Client: Which surface of the target, a GIY-YIG nuclease family protein, does this nanobody cover? Here are the sequences.

Target: MVYYVYILQCSDNSLYTGITTDLKRRISEHNHSEKGAKYTKIRRPVRLVYNEEHTDRSSASKREYEIKKLSRSEKLKIIKRRVDEI

Starting nanobody: QLQLVESGGGLVQAGGSLRLSCTASGFVAAMGWFRQGPGKEREFVASIIFVDDKTYYADSVKGRFTISRDNAKNTLYLQMNSLKSEDTAVYYCAAKPPGYNRPSGRPDYWGKGTRVTVSS

Folding the sequences together gives this model.
Amino acid sequence: MVYYVYILQCSDNSLYTGITTDLKRRISEHNHSEKGAKYTKIRRPVRLVYNEEHTDRSSASKREYEIKKLSRSEKLKIIKRRVDEI
Amino acid sequence: QLQLVESGGGLVQAGGSLRLSCTASGFVAAMGWFRQGPGKEREFVASIIFVDDKTYYADSVKGRFTISRDNAKNTLYLQMNSLKSEDTAVYYCAAKPPGYNRPSGRPDYWGKGTRVTVSS
Repeated sequence: MVYYVYILQCSDNSLYTGITTDLKRRISEHNHSEKGAKYTKIRRPVRLVYNEEHTDRSSASKREYEIKKLSRSEKLKIIKRRVDEI
Repeated sequence: QLQLVESGGGLVQAGGSLRLSCTASGFVAAMGWFRQGPGKEREFVASIIFVDDKTYYADSVKGRFTISRDNAKNTLYLQMNSLKSEDTAVYYCAAKPPGYNRPSGRPDYWGKGTRVTVSS
């Protein structure tokens, strides 16, 4: 079972962190469904800017907590780490 | 599987302008344009990081080309102005999906390319 820790960019450029087992379903819920988070519902559309895989829920939850504590600048560093400037 | 579809290539007179488009079928974190001229290796042209719209350009195109995107359409653009014969190439769209925590790379995704011919 793969758990994704993900970051969304909202319409106001704020960053939202969450966990899911299905990225496509969860992002669709954030954008179109009553099952979306209150934070993202009023900031639609949102888009996926980062994800990382975890093999268990405990490690994913710990990582989500760590990311939520980061500043915007620190979050941008992890979002851009895997992205080549070229 | 991420698919990239370029459009907008064609024949254009030197000094003219052309706009290329590339639509992505899935999640992207960065996109860019590369080109391959006759008998040459593929070279970088321009790129954009989607989270902050940070842009990068090859020296040979700075001031003449502008990269941009439309988030709602998941589409990348390249506005090419003041075209020169040396800009003649097949232009390829490339993308990186949102990051993974693994160190070794999966390949970047590439489109099939769109031909640009600049006549004198």

Consultant: It covers a patch of strands, the neighbouring helices and the C-terminal tail. The structures and the binding changes alike come from computation on predicted interfaces, not from measurement. Numbering is sequential along each chain, with no antibody scheme, and each candidate is compared with its parent, the best design so far.

Client: Take K96->R, in the binder's CDR3. Is it predicted to bind more strongly than the parent, or more weakly?

Consultant: Neither; it looks equivalent. Lysine rests against target V83. Arginine instead hydrogen-bonds to the target's R82 backbone and lies against R81, close to a like charge. The pose shifts, trading other contacts too, so gains and losses may cancel. Lysine stays.

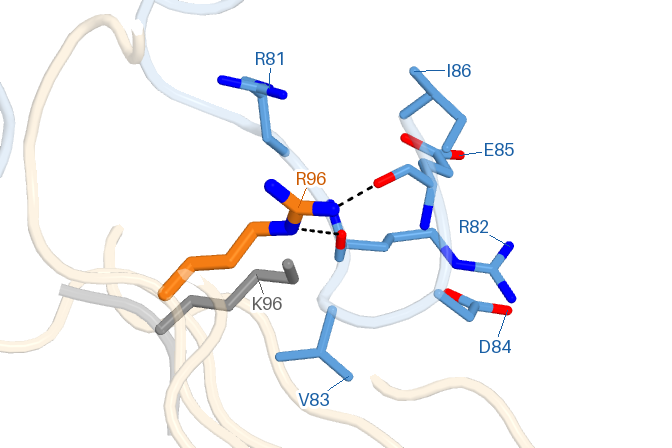
K96->R beside target residues R81 to I86, with the old side chain gray, the new one orange and the target's residues blue. Each close-up shows one of several predicted models, with close polar atoms joined by dashes; a bond that most other predictions lack is treated as absent in the text.

Client: Gain, loss or no change from D108->L, at the end of CDR3?

Consultant: A predicted gain. Aspartate has no steady partner, whereas leucine meets I86 at the tip of the target's tail. Pairing two nonpolar side chains plausibly helps. Contact with target V83 also passes from binder A30 to A29. This candidate becomes the parent.

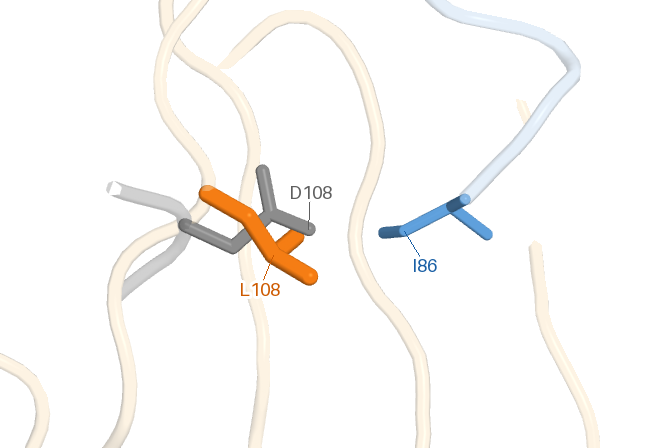
D108->L beside target I86.

Client: Would K96->R make this new parent bind any differently?

Consultant: Yes, more weakly in the model. Here lysine already hydrogen-bonds to the target's R82 backbone. Arginine keeps the contact with V83 but bonds to the E85 backbone instead, and binder N101 loses its bond to the backbone of target E53. A mutation's effect apparently depends on what the parent already has in place.

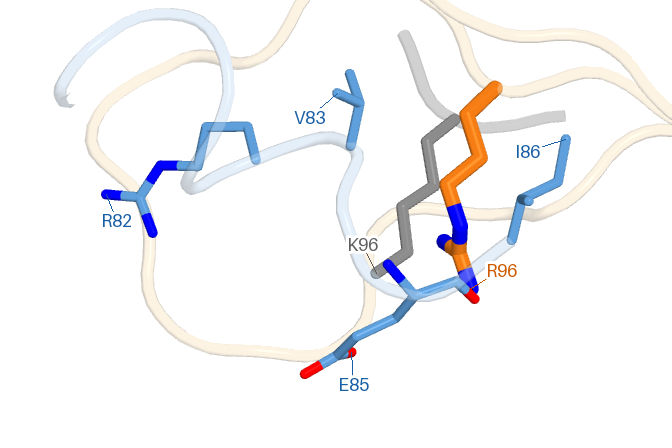
K96->R with target R82, V83, E85 and I86.

Client: Briefly, D52->N in CDR2 and binding?

Consultant: It is predicted to impair it severely. Aspartate forms a salt bridge with K80 on a target helix, and with asparagine the binder cannot be placed reliably. The two side chains are nearly the same size, which points to the negative charge as what matters.

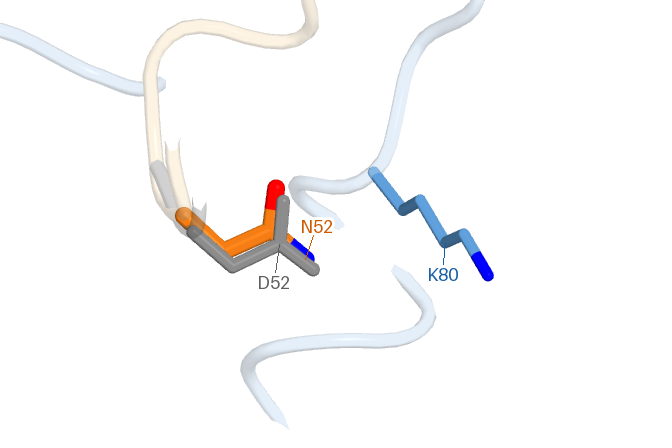
D52->N beside target K80.

Client: Suppose I claim that Y56->L, just past CDR2, makes a better binder. Do you agree?

Consultant: I disagree; the prediction is about equal. Tyrosine only grazes target D84, and leucine makes no lasting contact, so little seems to be at stake here. The parent keeps tyrosine.

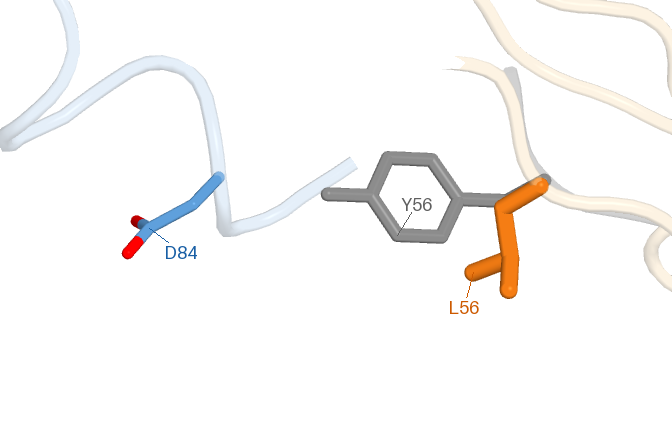
Y56->L near target D84.

Client: Rank V51->A, in CDR2, against the parent.

Consultant: The parent is expected to bind far more strongly. Its valine nestles among target V49, L76, I79 and K80, where strand meets helix, with a backbone hydrogen bond to Q9. The alanine candidate yields no dependable complex, probably because a lone methyl group leaves that largely nonpolar pocket underfilled.

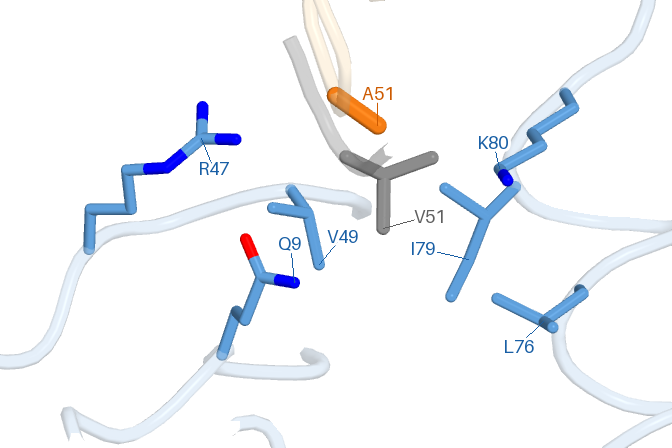
V51->A with target Q9, V49, L76, I79 and K80.

Client: Is P98->F, in CDR3, a stronger or a weaker binder in the model?

Consultant: A much weaker one, as modelled. Proline sits on the target strand at L48, V49 and Y50. With phenylalanine, no convincing arrangement emerges. The large ring may not fit, and the loop also loses proline's backbone restraint.

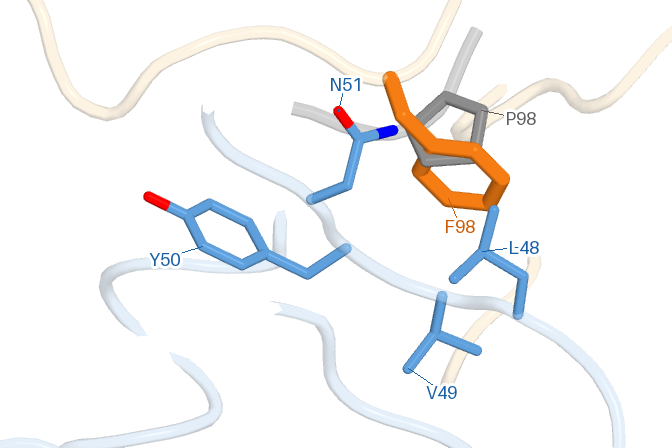
P98->F with target L48, V49, Y50 and N51.

Client: Does A30->M, in CDR1, bring a gain, a loss or no change?

Consultant: Essentially no predicted change. Alanine just brushes target V83 and I86. Methionine makes fuller contact with V83, but binder L108 comes away from I86, so one nonpolar contact may simply replace another. Alanine stays.

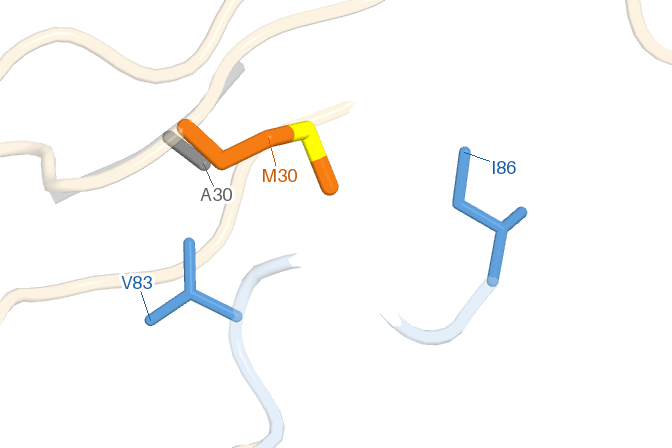
A30->M near target V83 and I86.

Client: Would P98->L alter binding relative to the parent?

Consultant: Yes, it is predicted to weaken it. Leucine covers the same target residues as proline, L48, V49 and Y50. Elsewhere, though, binder I49 loses target K80, binder V51 loses target L76, and binder N71 loses its hydrogen bond to target R47. Accommodating leucine seems to unsettle the rest of the interface.

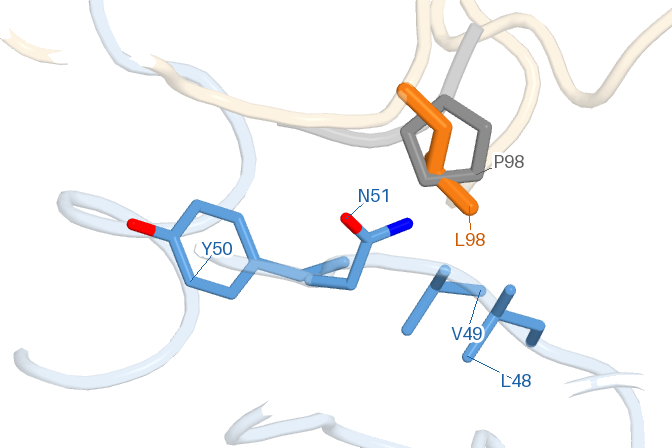
P98->L against the target stretch from L48 to N51.

Client: In brief, what does V51->N do to binding?

Consultant: It greatly impairs computed binding, leaving the binder's placement uncertain. Asparagine would bring a polar amide to where valine touches target V49, L76 and I79. Those side chains offer no hydrogen bonds, so burying it there is probably costly.

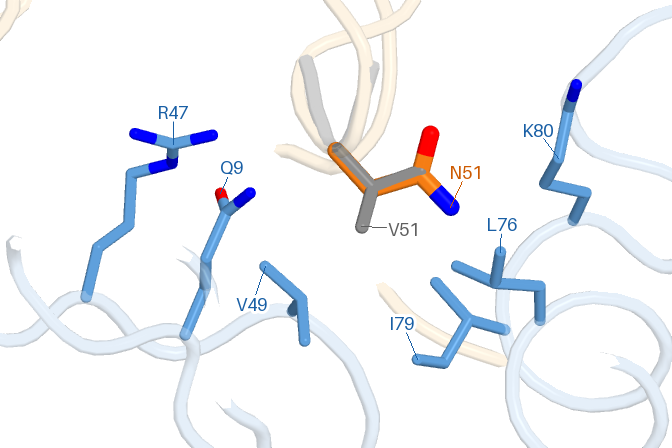
V51->N laid onto the parent's pose, with target Q9, V49, L76, I79 and K80.

Client: Claim: P98->G is a better binder than the parent. Agree or disagree?

Consultant: Disagree; it is predicted to bind far worse, and no trustworthy complex forms in the model. Glycine has no side chain to lay on target L48, V49 and Y50, and it makes a loop more flexible. Either could account for the loss.

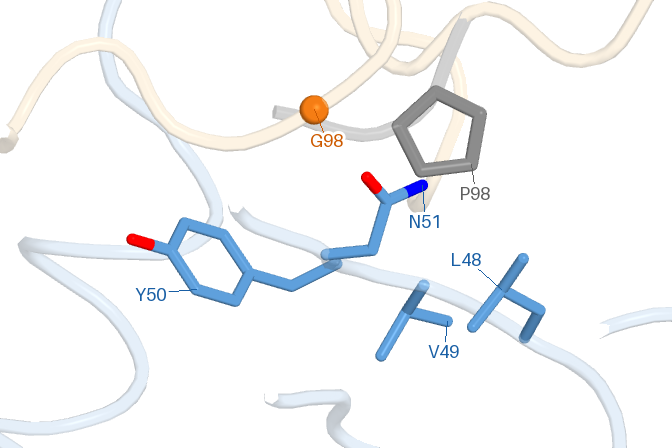
P98->G beside target L48, V49, Y50 and N51.

Client: Which ranks higher, the parent or F50->D in CDR2?

Consultant: The parent, with far stronger predicted binding. Binder F50 lies against target R47, with a backbone hydrogen bond to it as well. Aspartate could in principle pair with arginine, yet this candidate finds no reliable position. An opposite charge apparently cannot replace the ring's broad surface.

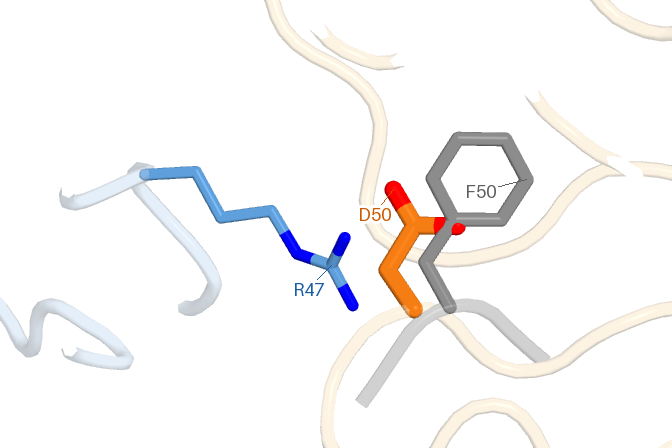
F50->D beside target R47.

Client: Which describes F50->Y better, stronger than the parent or weaker?

Consultant: Weaker, by prediction. Tyrosine still leans on target R47, but the backbone hydrogen bond is gone. Keeping a ring may explain why it fares less badly than aspartate, while the added hydroxyl may nudge the residue out of position.

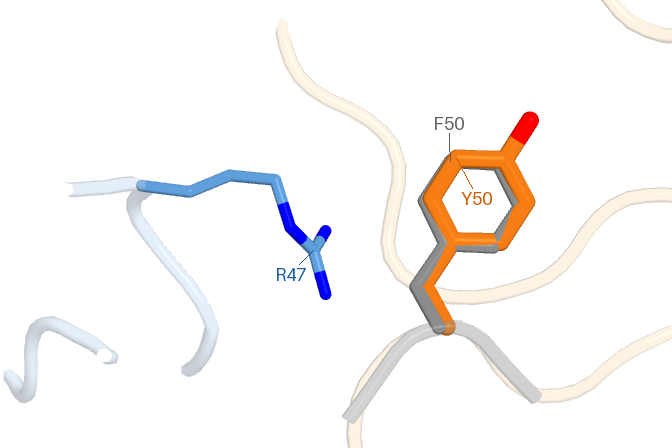
F50->Y beside target R47.

Client: Gain, loss or no change from F27->I, in CDR1?

Consultant: A predicted loss. The binder's phenylalanine spans target K24 and I27 on a helix and L48 on a strand. Isoleucine keeps only L48, presumably lacking the reach for the helix. Backbone hydrogen bonding also changes: binder P98 gains a link to target N51, while binder N101 loses its link to target E53.

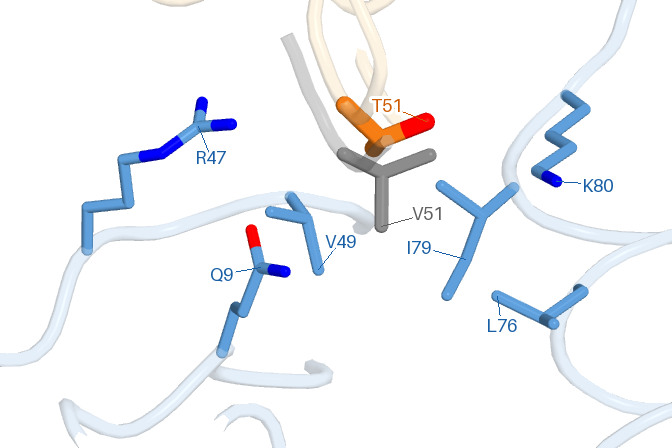
V51->T with target Q9, V49, L76, I79 and K80.

Client: The order needs correcting: V51->T comes before F27->I, from the same parent. Would threonine bind any differently?

Consultant: Yes, far more weakly in the model, with no well-defined complex. Threonine has nearly valine's shape but swaps a methyl for a hydroxyl, which suggests that the pocket lined by target V49, L76 and I79 rejects polarity even when the size fits. The parent keeps both V51 and F27.

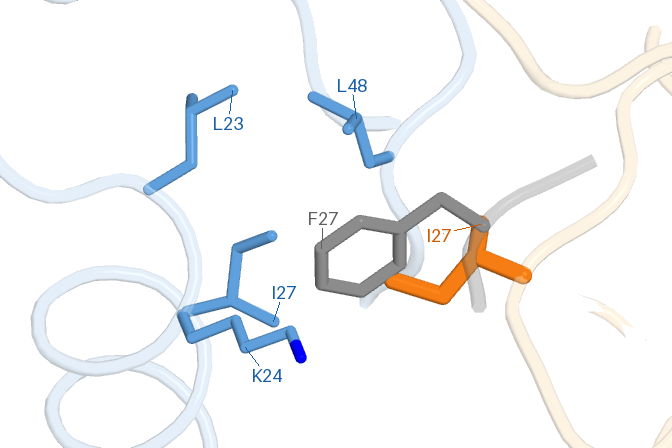
F27->I with target L23, K24, I27 and L48.

Client: Briefly, V51->I and binding?

Consultant: It improves predicted binding. Isoleucine keeps valine's contacts with target V49, L76, I79 and K80 and the backbone bond to Q9, and now also presses against Q9. The extra carbon probably fills the pocket better. Elsewhere, binder P98 gains a backbone-to-backbone bond with target N51, and binder Y100 reaches target Y50 and R81, although binder I49 leaves target K80 and binder N101 leaves target E52 and E53. This candidate becomes the parent.

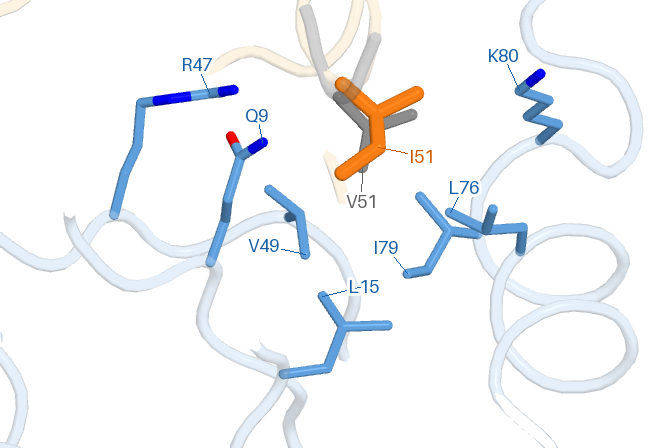
V51->I with target Q9, L15, V49, L76, I79 and K80.

Client: Say I claim that P103->S, in CDR3, beats that parent. Agree or disagree?

Consultant: Agree; it is expected to bind better, and it becomes the parent. Neither proline nor serine touches the target consistently, so the contacts do not explain the gain.

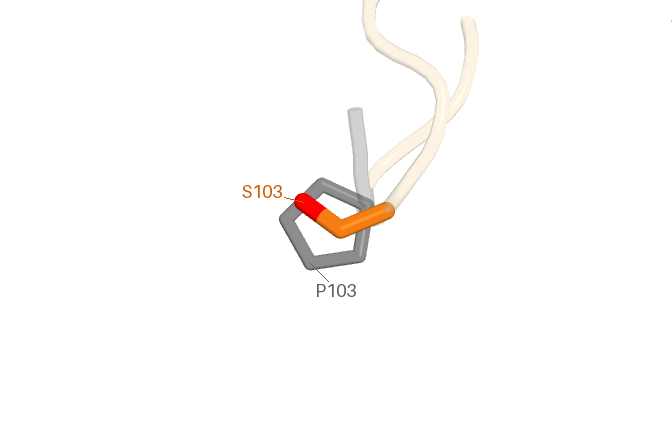
P103->S, with no target residue close enough to be drawn.

Client: Rank S104->R, next along the loop, against the parent.

Consultant: Neither leads; their predicted binding looks equivalent. Serine only skims target R82, and arginine finds no steady partner. Binder F27 loses a contact with target L23, and binder K96 a salt bridge with target E85, at no evident cost. Serine stays.

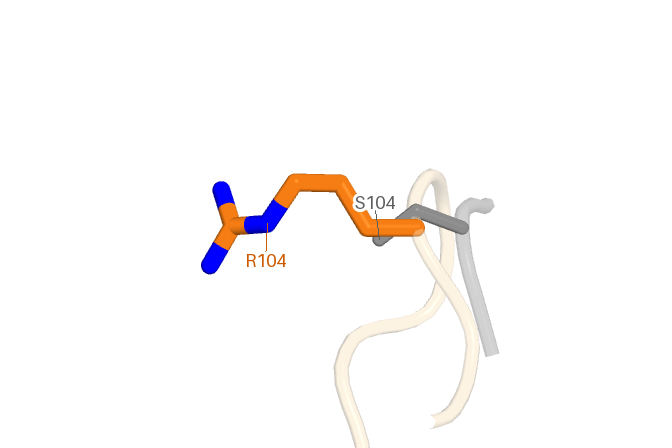
S104->R, with no target residue near enough to be shown.

Client: Which design comes out best overall?

Consultant: The one carrying V51->I, P103->S and D108->L. It is predicted to bind far better than the start, and its interface is modelled with confidence.

Its sequence: QLQLVESGGGLVQAGGSLRLSCTASGFVAAMGWFRQGPGKEREFVASIIFIDDKTYYADSVKGRFTISRDNAKNTLYLQMNSLKSEDTAVYYCAAKPPGYNRSSGRPLYWGKGTRVTVSS

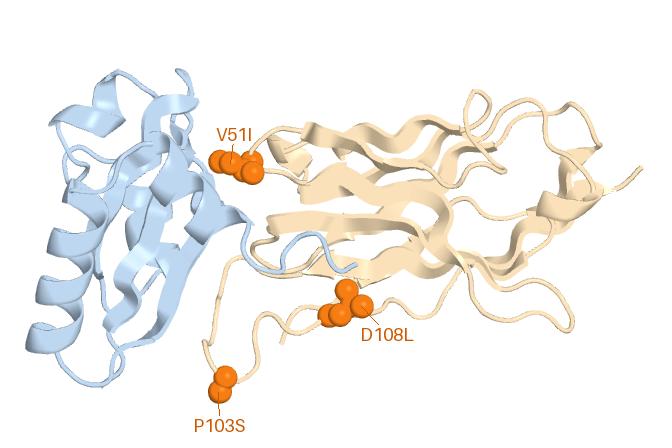
The whole final complex, with the target pale blue, the binder pale orange and the side chains that differ from the start as orange spheres.

Client: So what does this target want from a binder?

Consultant: The predictions favor a CDR2 with phenylalanine at 50 against target R47, a nonpolar side chain at 51 filling the pocket between strand and helix, and a negative charge at 52 for target K80. Isoleucine is the best residue tried at 51. They also favor binder F27 bridging helix and strand, and P98 on the target strand from L48 to Y50.

Along the target's tail, lysine at binder 96 does as well as arginine or better. Leucine is preferred to aspartate at 108, though its contact with target I86 is not a steady feature of the final model, and serine is preferred at 103 for reasons that remain unclear. The mutations tried at 30, 56 and 104 make little difference.

The predictions argue against shrinking position 51 or making it polar, neutralizing 52, and giving up either phenylalanine at 27 and 50 or the proline at 98.